Which nanobody replacements suit enamine deaminase RidA?

Target, bacterial enamine deaminase RidA (possibly one domain of it): MNDSPSRRFLFPDGLAKVPGYTPVVEVRAGRTAYISGQVPTDEVGRLIGASDFEAQARQVFQNLERALRAADMDFSHVVKFGIYLTDMANLTAMRRVRDEFIGAAQPPASTLVQVAALGHPEWLFEVDAVAVAPLDAGA
Starting nanobody, with residues numbered sequentially along the chain: QVQLQESGGGLVQPGGSLRLSCAASGFTLGNYPMRWYRQAPGEEREFVAFIIIKGTSTNYADSVKGRFTISRDNGKNTLYLQMNSLKPEDTAVYFCVARLDYDETSWGQGTQVTVSS

The two are predicted to dock like this:
């Protein structure tokens, strides 16, 4: 159970039990980061893993780790993913790669969709996130 | 009782190598992405390396890319940092870090690495 005084994972009666995401993540307090969609490019904007979904997905999650760390956060602070695939045949591979990065932490809330295209025709995968960390003793 | 114990630090000449180990107890290291941080005297802790649970993807601080390699042996509940081509600026106490939950971070006690002639 990854609940805290300021963040709860809720599994309401009357909603289907679906593995891989949490139906409701309630946040009452914290430092919030809104993380722009990460795409499968390196630090100079070059595509990593042309035509290779797993390589692209690993790069996307590596970029998310860098973005989270810039806010002094990690994947355990993510409360919501937005997950965008161009081909749902990659769903199982996406889940495997995602779980390698988030580990044993309770999965966040999630929206997962197949889209007709991403911002570049060779991109197969994009993820955005909202993350919340406890307020540090900034007093 | 969650515990992280670093070892393998020491005094080494510039250009030398060391391999740090971090033994985990009280939790299954294989369930968590893991990190190394370091802290030089009078400075804040600095990110060094990150590894996912399967060990197939890593991130490094720019200052150590190409010289340091993070790895893990989940069967031995142990994290490693291979440090090659060591420089005086790598002198620091090195910590392994597990973020077990939103508000639960476990740090090791640290192991001293000193690079000097």
């Amino acid at each position: 159970m990854n609940d805290s005084p300021s963040r709860r994972f809720l599994f309401p009666d009357g909603l289907a039990k679906v593995p891989g995401y949490t139906p409701v993540v309630e946040v009452r307090a914290g430092r919030t980061a809104y993380i722009s969609g990460q795409v499968p490019t390196d630090e100079v904007g070059r595509l990593i893993g042309a035509s290779d979904f797993e390589a692209q997905a690993r790069q996307v999650f590596q970029n998310l780790e860098r973005a989270l760390r810039a806010a002094d956060m990690d994947f355990s602070h993510v409360v919501k993913f937005g997950i965008y695939l161009t081909d749902m045949a990659n769903l199982t591979a996406m889940r495997r790669v995602r779980d390698e990065f988030i580990g044993a932490a309770q999965p966040p809330a999630s929206t997962l969709v197949q889209v007709a295209a991403l911002g570049h025709p060779e991109w197969l995968f994009e993820v955005d996130a909202v993350a919340v960390a406890p307020l540090d003793a900034g007093a | 009782q969650v515990q992280l114990q670093e070892s393998g630090g020491g005094l080494v000449q510039p250009g030398g190598s060391l391999r740090l180990s971090c033994a985990a107890s009280g939790f299954t290291l294989g369930n968590y992405p893991m990190r190394w941080y370091r802290q030089a005297p009078g400075e804040e802790r600095e990110f060094v390396a990150f590894i996912i649970i399967k060990g197939t993807s890593t991130n490094y601080a720019d200052s150590v890319k190409g010289r340091f390699t993070i790895s893990r042996d989940n069967g031995k509940n142990t994290l490693y940092l291979q440090m090659n081509s060591l420089k005086p600026e790598d002198t620091a106490v090195y910590f392994c870090v597990a973020r077990l939950d939103y508000d639960e971070t476990s740090w090791g006690q640290g192991t001293q690495v000193t690079v000097s002639s």

Everything said here about structure or binding comes from computation, with each outcome resting on a predicted score for the interface, and nothing was measured.

1. The first candidate carried D101H/Y102F, two neighboring replacements in CDR3 of the nanobody, and its predicted affinity was lower than that of the starting design. One replacement exchanged a negatively charged side chain for an imidazole, and the other took the hydroxyl off a tyrosine. Neither the starting design nor the candidate had a confidently predicted placement on the target, so there were no reliable contacts to explain the drop, and the two replacements could not be told apart. The starting design remained the running best.

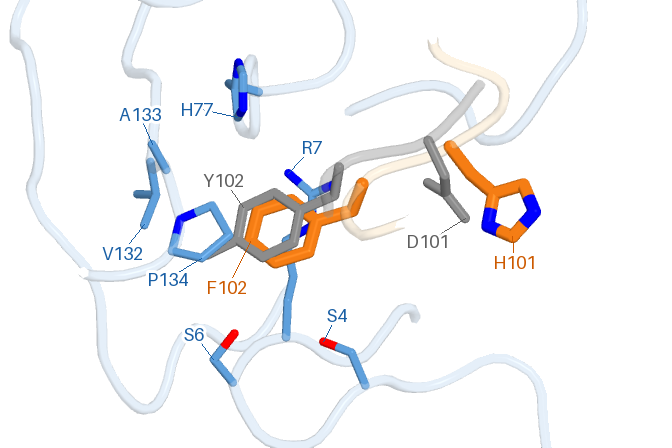
Close-up of D101H/Y102F, with the old side chains in gray, the new ones in orange and target residues, including R7, H77 and P134, in blue. These views use one predicted model apiece and draw its polar contacts as dashes; the discussion ignores those that don't recur across predictions.

2. Y102F was then tried alone in the starting design, and the predicted effect was again negative. This candidate isolated the tyrosine's hydroxyl, since phenylalanine keeps the aromatic ring and loses only that polar group. The loss of polarity may therefore have mattered, but this is a tentative inference: the model still could not place the binder with confidence, before or after. The starting design was kept.

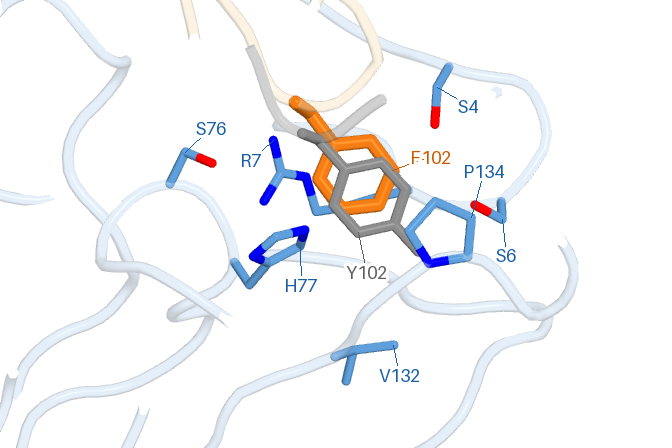
Close-up of Y102F, with target residues including S6, R7 and H77.

3. Y102R, at the same CDR3 position, was also predicted to be harmful. Arginine is long, flexible and positively charged, where tyrosine is aromatic and neutral. A second positive charge near an arginine or lysine of the target would be unwelcome, but without a trustworthy placement nobody could say which target residues this side chain would meet. The cause stayed open, and the starting design was still the running best.

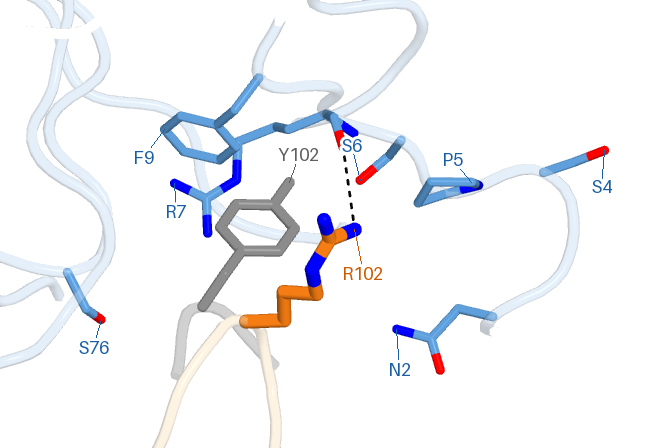
Close-up of Y102R, with target residues including S4, R7 and F9.

4. The next candidate combined Y32G in CDR1 with Y102T in CDR3, and predicted affinity was lower than for the starting design. Both replacements removed an aromatic ring: glycine left no side chain at all, and threonine left a small polar one. Less surface for packing is a plausible reason, though the uncertain placement gave it no direct support, and the pair could not be separated. Neither replacement was carried forward.

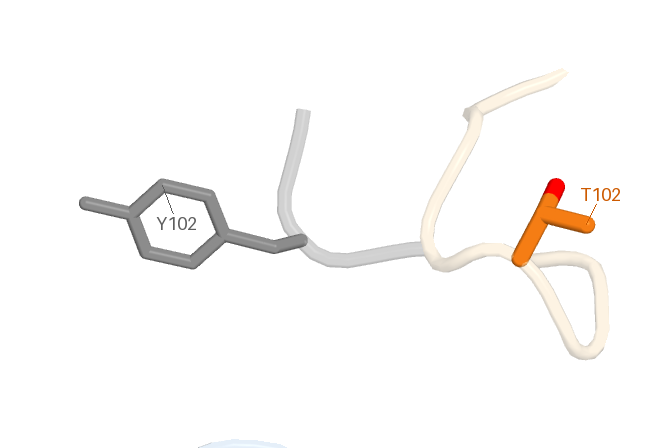
Close-up of Y102T, with the old binder laid onto the new pose and no target residue close enough to be drawn.

5. I53F, a single replacement in CDR2, was predicted to destabilize the complex relative to the starting design. It exchanged a branched aliphatic side chain for a larger, flat aromatic one, both of them hydrophobic. The added size may have been the problem, but neither version had a confident placement, so the contacts could not settle it. I53 stayed in the running best.

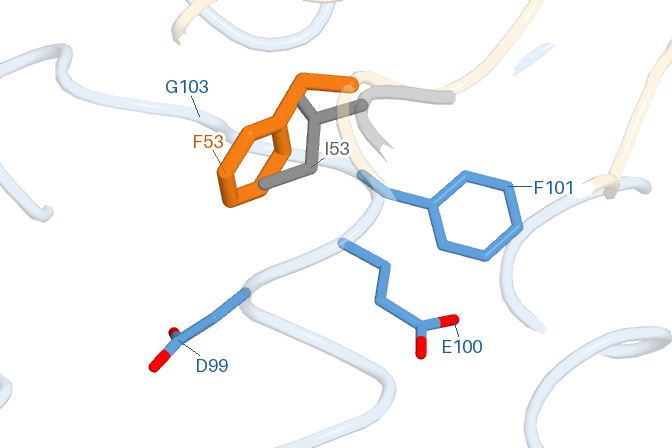
Close-up of I53F, with target residues D99, E100, F101 and G103.

6. I52N/D101S paired a replacement in CDR2 with one in CDR3, and predicted affinity was far higher, so this candidate became the running best. It was also the first with a confidently predicted placement. N52 now packed against E100 and F101 of the target, while S101 made only marginal contact with the target's S76. A polar side chain may suit position 52 because it sits beside the charged E100, and at position 101 a negative charge had gone. Since the two arrived together, the large gain belongs to the pair.

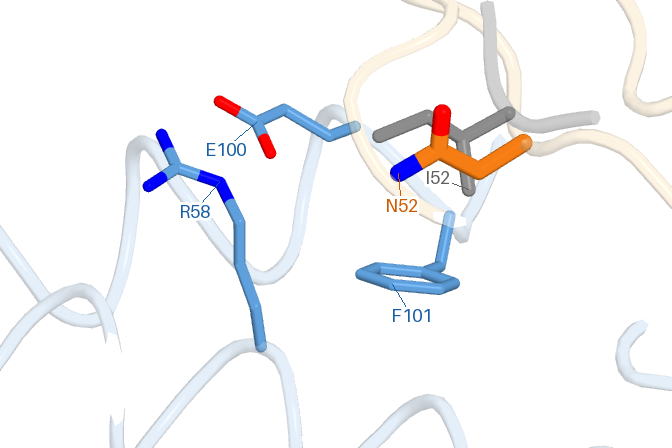
Close-up of I52N, with target residues R58, E100 and F101.

7. N52D/Y102L was tested on this new running best and was predicted to be strongly destabilizing. Before the change, N52 packed against the target's E100 and F101, and Y102 packed against R7, H77, A133 and P134. Afterwards the confident placement was gone, and those contacts with it. Aspartate would have put a negative charge next to E100, and leucine would have given up the aromatic ring, so either could have contributed. The candidate did not show which one did, and the running best was unchanged.

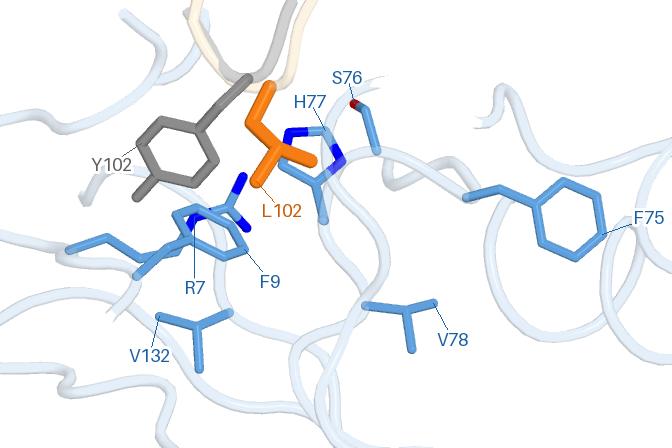
Close-up of Y102L, with the variant laid onto the earlier design's pose and target residues including R7, F75, H77 and V132.

8. N59L/Y102S, one replacement at the end of CDR2 and one in CDR3, was predicted to lower affinity, though the placement survived. N59 had hydrogen-bonded to Q62, E65 and R66 of the target; L59 packed against the same three residues but could form no side-chain hydrogen bonds. S102 kept a hydrogen bond to the target's R7 and lost the tyrosine's broad packing. Elsewhere, the binder's K65 lost its salt bridge with the target's E43 and T56 lost its packing on E100, while Y32 gained a contact with A104. Lost polar contacts and lost aromatic surface both fit the result, in unknown shares. The running best stood.

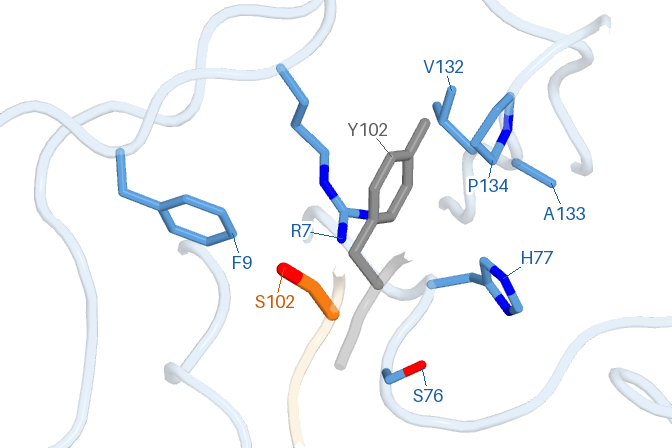
Close-up of Y102S, with target residues including R7, H77, A133 and P134.

9. Y102V, on its own, had a large negative predicted effect against the running best. Tyrosine at this position had packed against the target's R7, H77, A133 and P134; with valine, the model no longer found a confident placement. As nothing else had changed, the loss can be assigned to this position. Valine is hydrophobic but much smaller, with neither ring nor hydroxyl, and so probably could not cover the same mixed patch. Y102 was retained.

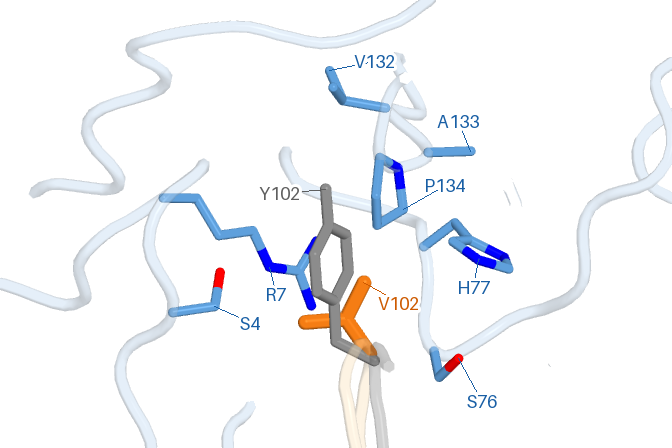
Close-up of Y102V, with target residues including R7, H77, V132 and P134.

10. F50Y/T56V, both in CDR2, gave a lower predicted affinity than the running best. Y50 packed against the target's E65 and F101 just as F50 had. The visible change was at position 56: T56 had hydrogen-bonded to and packed against R58 and E100, whereas V56 only packed against R58. The neighboring S57 also lost its hydrogen bond to Q62. Valine is close to threonine in size but has no hydroxyl, so lost polarity is a likely reason. F50Y cannot be cleared, however, because it was never tested alone. Both replacements were dropped.

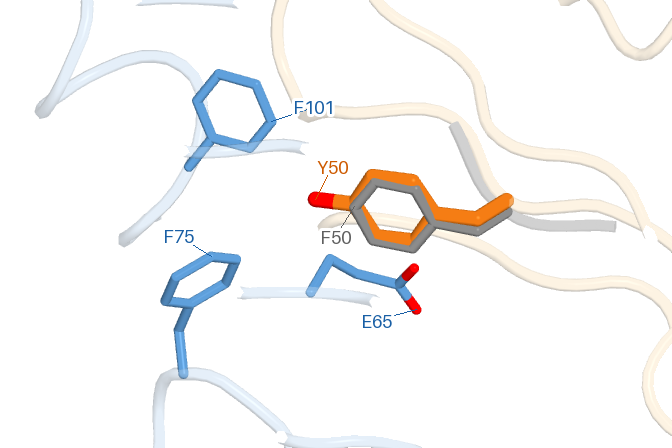
Close-up of F50Y, with target residues E65, F75 and F101.

11. N59D, a single CDR2 replacement, was predicted to stabilize the complex and became the running best. N59 had hydrogen-bonded to the side chains of Q62, E65 and R66 and to the backbone of Q62. D59 gave up those bonds for salt bridges with the target's R66 and R69, while still packing against R66. It also sat near E65, a like charge that should count against it. The likeliest reading is that attraction to two arginines outweighed one repulsive neighbor. In addition, F50 gained packing on Q62 and S57 on R58, while the backbone of T58 lost a hydrogen bond to Q62.

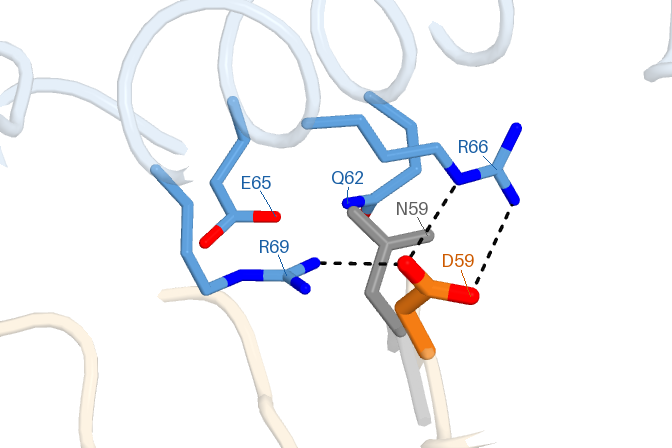
Close-up of N59D, with target residues Q62, E65, R66 and R69.

12. R99Y/S101T, two replacements in CDR3, raised predicted affinity again, and the candidate became the running best. R99 had formed a salt bridge with the target's D74 and packed against D74 and H77. Y99 kept the packing and lost the salt bridge. T101 lightly touched N2 as well as S76. Further away, the binder's R35 gained packing on R69 and a hydrogen bond to the backbone of M73, and Y102 exchanged its packing on H77 for packing on V132. An aromatic side chain next to H77 may suit the site better than a charged one, but at this point the gain was still shared by both replacements.

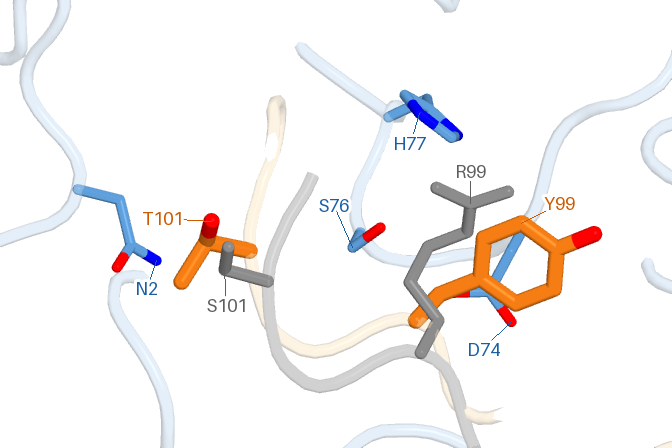
Close-up of R99Y/S101T, with target residues N2, D74, S76 and H77.

13. Y99R put the arginine back while leaving T101 in place, and predicted affinity was far lower than that of the running best. The salt bridge with the target's D74 returned and the packing on D74 and H77 remained. However, R35 lost its contacts with R69 and M73, and Y102 moved its packing from V132 back to H77. This isolates position 99: with T101 present, tyrosine was much preferred. The regained salt bridge evidently did not make up for what was lost, perhaps including those R35 contacts. Y99 stayed.

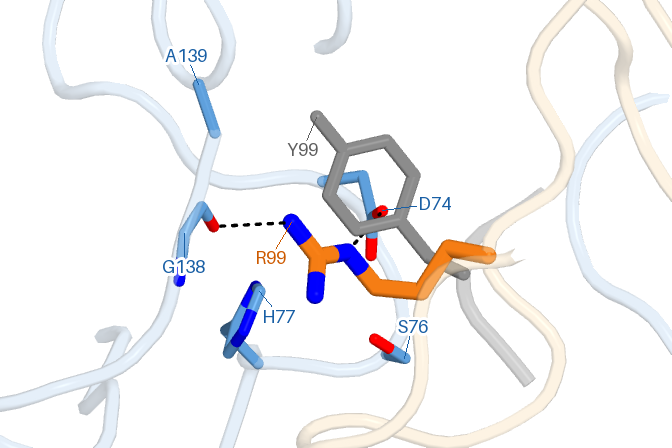
Close-up of Y99R, with target residues including D74, S76 and H77.

14. N52F/Y102W placed a bulkier aromatic side chain in both CDR2 and CDR3, and it was predicted to be severely harmful. In the running best, N52 packed against the target's E100 and F101. Y102 packed against S4, R7, V132, A133 and P134, hydrogen-bonded to S6, and made a backbone hydrogen bond to H77. No confident placement remained after the change. Tryptophan keeps aromaticity but is larger than tyrosine, and phenylalanine is larger than asparagine and nonpolar, so poor fit is a reasonable inference. The blame cannot be divided, and neither replacement was adopted.

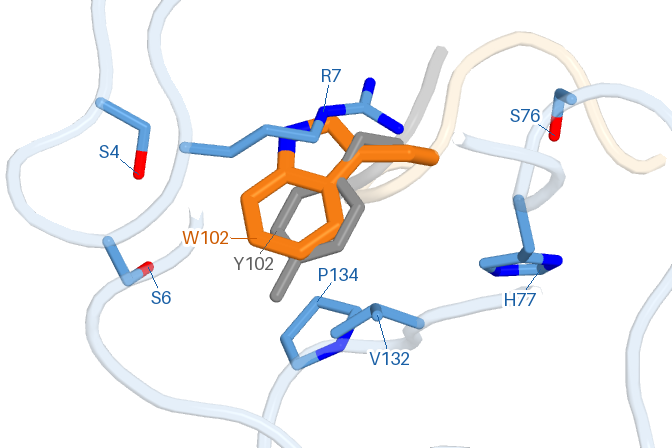
Close-up of Y102W, with target residues including S4, S6, R7, H77 and P134.

15. D59N/T101S, in CDR2 and CDR3, was predicted to be harmful relative to the running best. N59 recovered its hydrogen bonds to Q62, E65 and R66 but lost the salt bridges with R66 and R69. S101 kept a slight contact with S76 and lost the one with N2. F50 no longer packed against Q62, nor T56 and S57 against R58, and the binder's K65 came close to the target's R66, a like charge. Losing the negative charge at position 59 probably hurt, in line with the earlier gain from N59D alone, but the part played by T101S is unknown. The running best was unchanged.

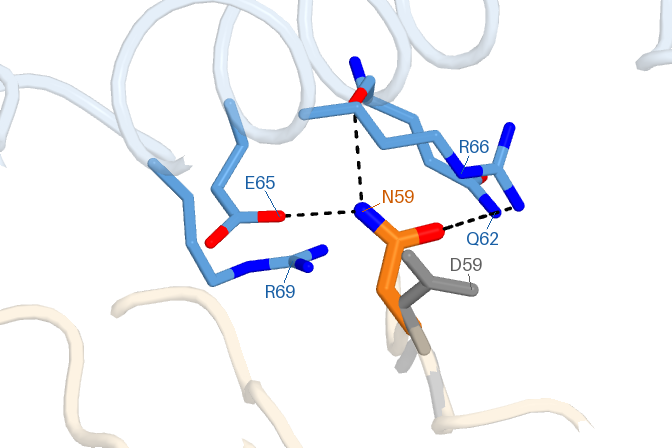
Close-up of D59N, with target residues Q62, E65, R66 and R69.

16. D59N/T101D repeated the CDR2 replacement with a different partner in CDR3, and the predicted effect was strongly negative. The salt bridges from D59 to the target's R66 and R69 disappeared along with the confident placement, as did T101's light contacts with N2 and S76. The previous candidate, with the same D59N but serine at position 101, had kept its placement and fared less badly. That comparison suggests that aspartate is the poorer choice at 101, possibly because its charge finds no partner there. The running best was retained.

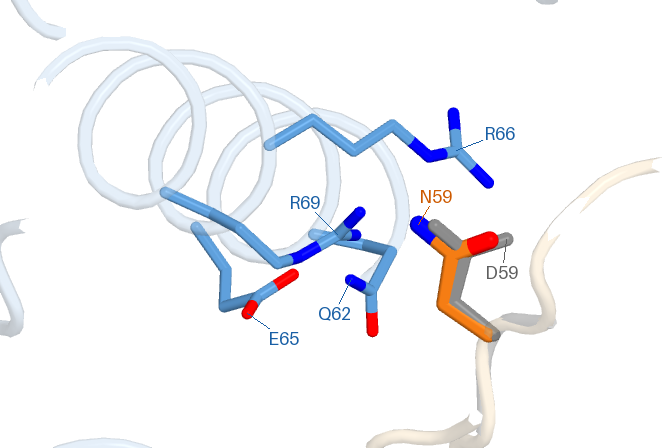
Close-up of D59N, with the variant laid onto the earlier design's pose and target residues Q62, E65, R66 and R69.

The overall best was therefore the candidate that introduced R99Y/S101T. It differs from the starting design by I52N, N59D, R99Y and D101T, and its predicted affinity is far higher.

Final nanobody: QVQLQESGGGLVQPGGSLRLSCAASGFTLGNYPMRWYRQAPGEEREFVAFINIKGTSTDYADSVKGRFTISRDNGKNTLYLQMNSLKPEDTAVYFCVAYLTYDETSWGQGTQVTVSS

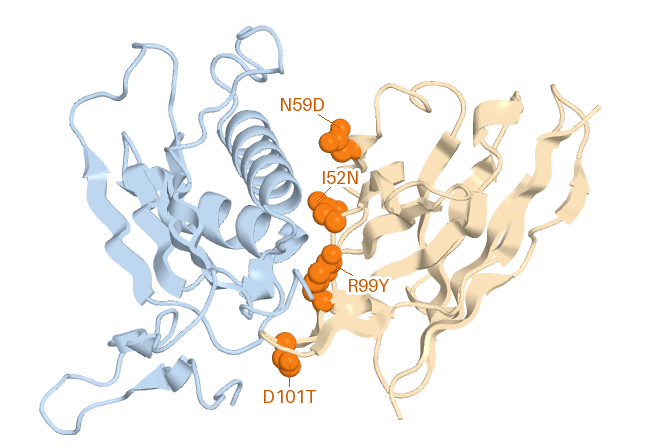
The whole final complex, with the target in pale blue, the binder in pale orange and the side chains that differ from the start as orange spheres.

What the predictions favor for this target is a binder that matches a mixed surface of charge, polarity and hydrophobic patches. Position 102 carries much of the CDR3 side and calls for tyrosine, which reaches R7, V132, A133 and P134 and also hydrogen-bonds. Valine alone cost the confident placement, and phenylalanine and arginine alone were also worse, although those two were judged before any reliable placement existed. Smaller or bulkier substitutes lost too, but always with a partner.

Position 59 favors a negative charge facing R66 and R69; aspartate beat asparagine in a clean comparison. Position 99 favors an aromatic side chain over arginine beside D74 and H77, which is a reminder that an added salt bridge does not guarantee a better interface. Position 101 seems to want something small and uncharged, with threonine or serine preferable to aspartate, though this rests on combined replacements.

In CDR2, asparagine at position 52 suits the surface around E100 and F101, while isoleucine, aspartate and phenylalanine all appeared in weaker designs, never as the only difference. Keeping I53, which packs against E100, F101 and I102, and T56, which hydrogen-bonds to R58 and E100, also looks sensible, with less certainty. R35 deserves protection as well: it forms a salt bridge with E65 and hydrogen-bonds to the backbone of M73, though it was never varied itself. The main things to avoid are losing the ring or hydroxyl at 102, giving up the negative charge at 59, and placing one at 101.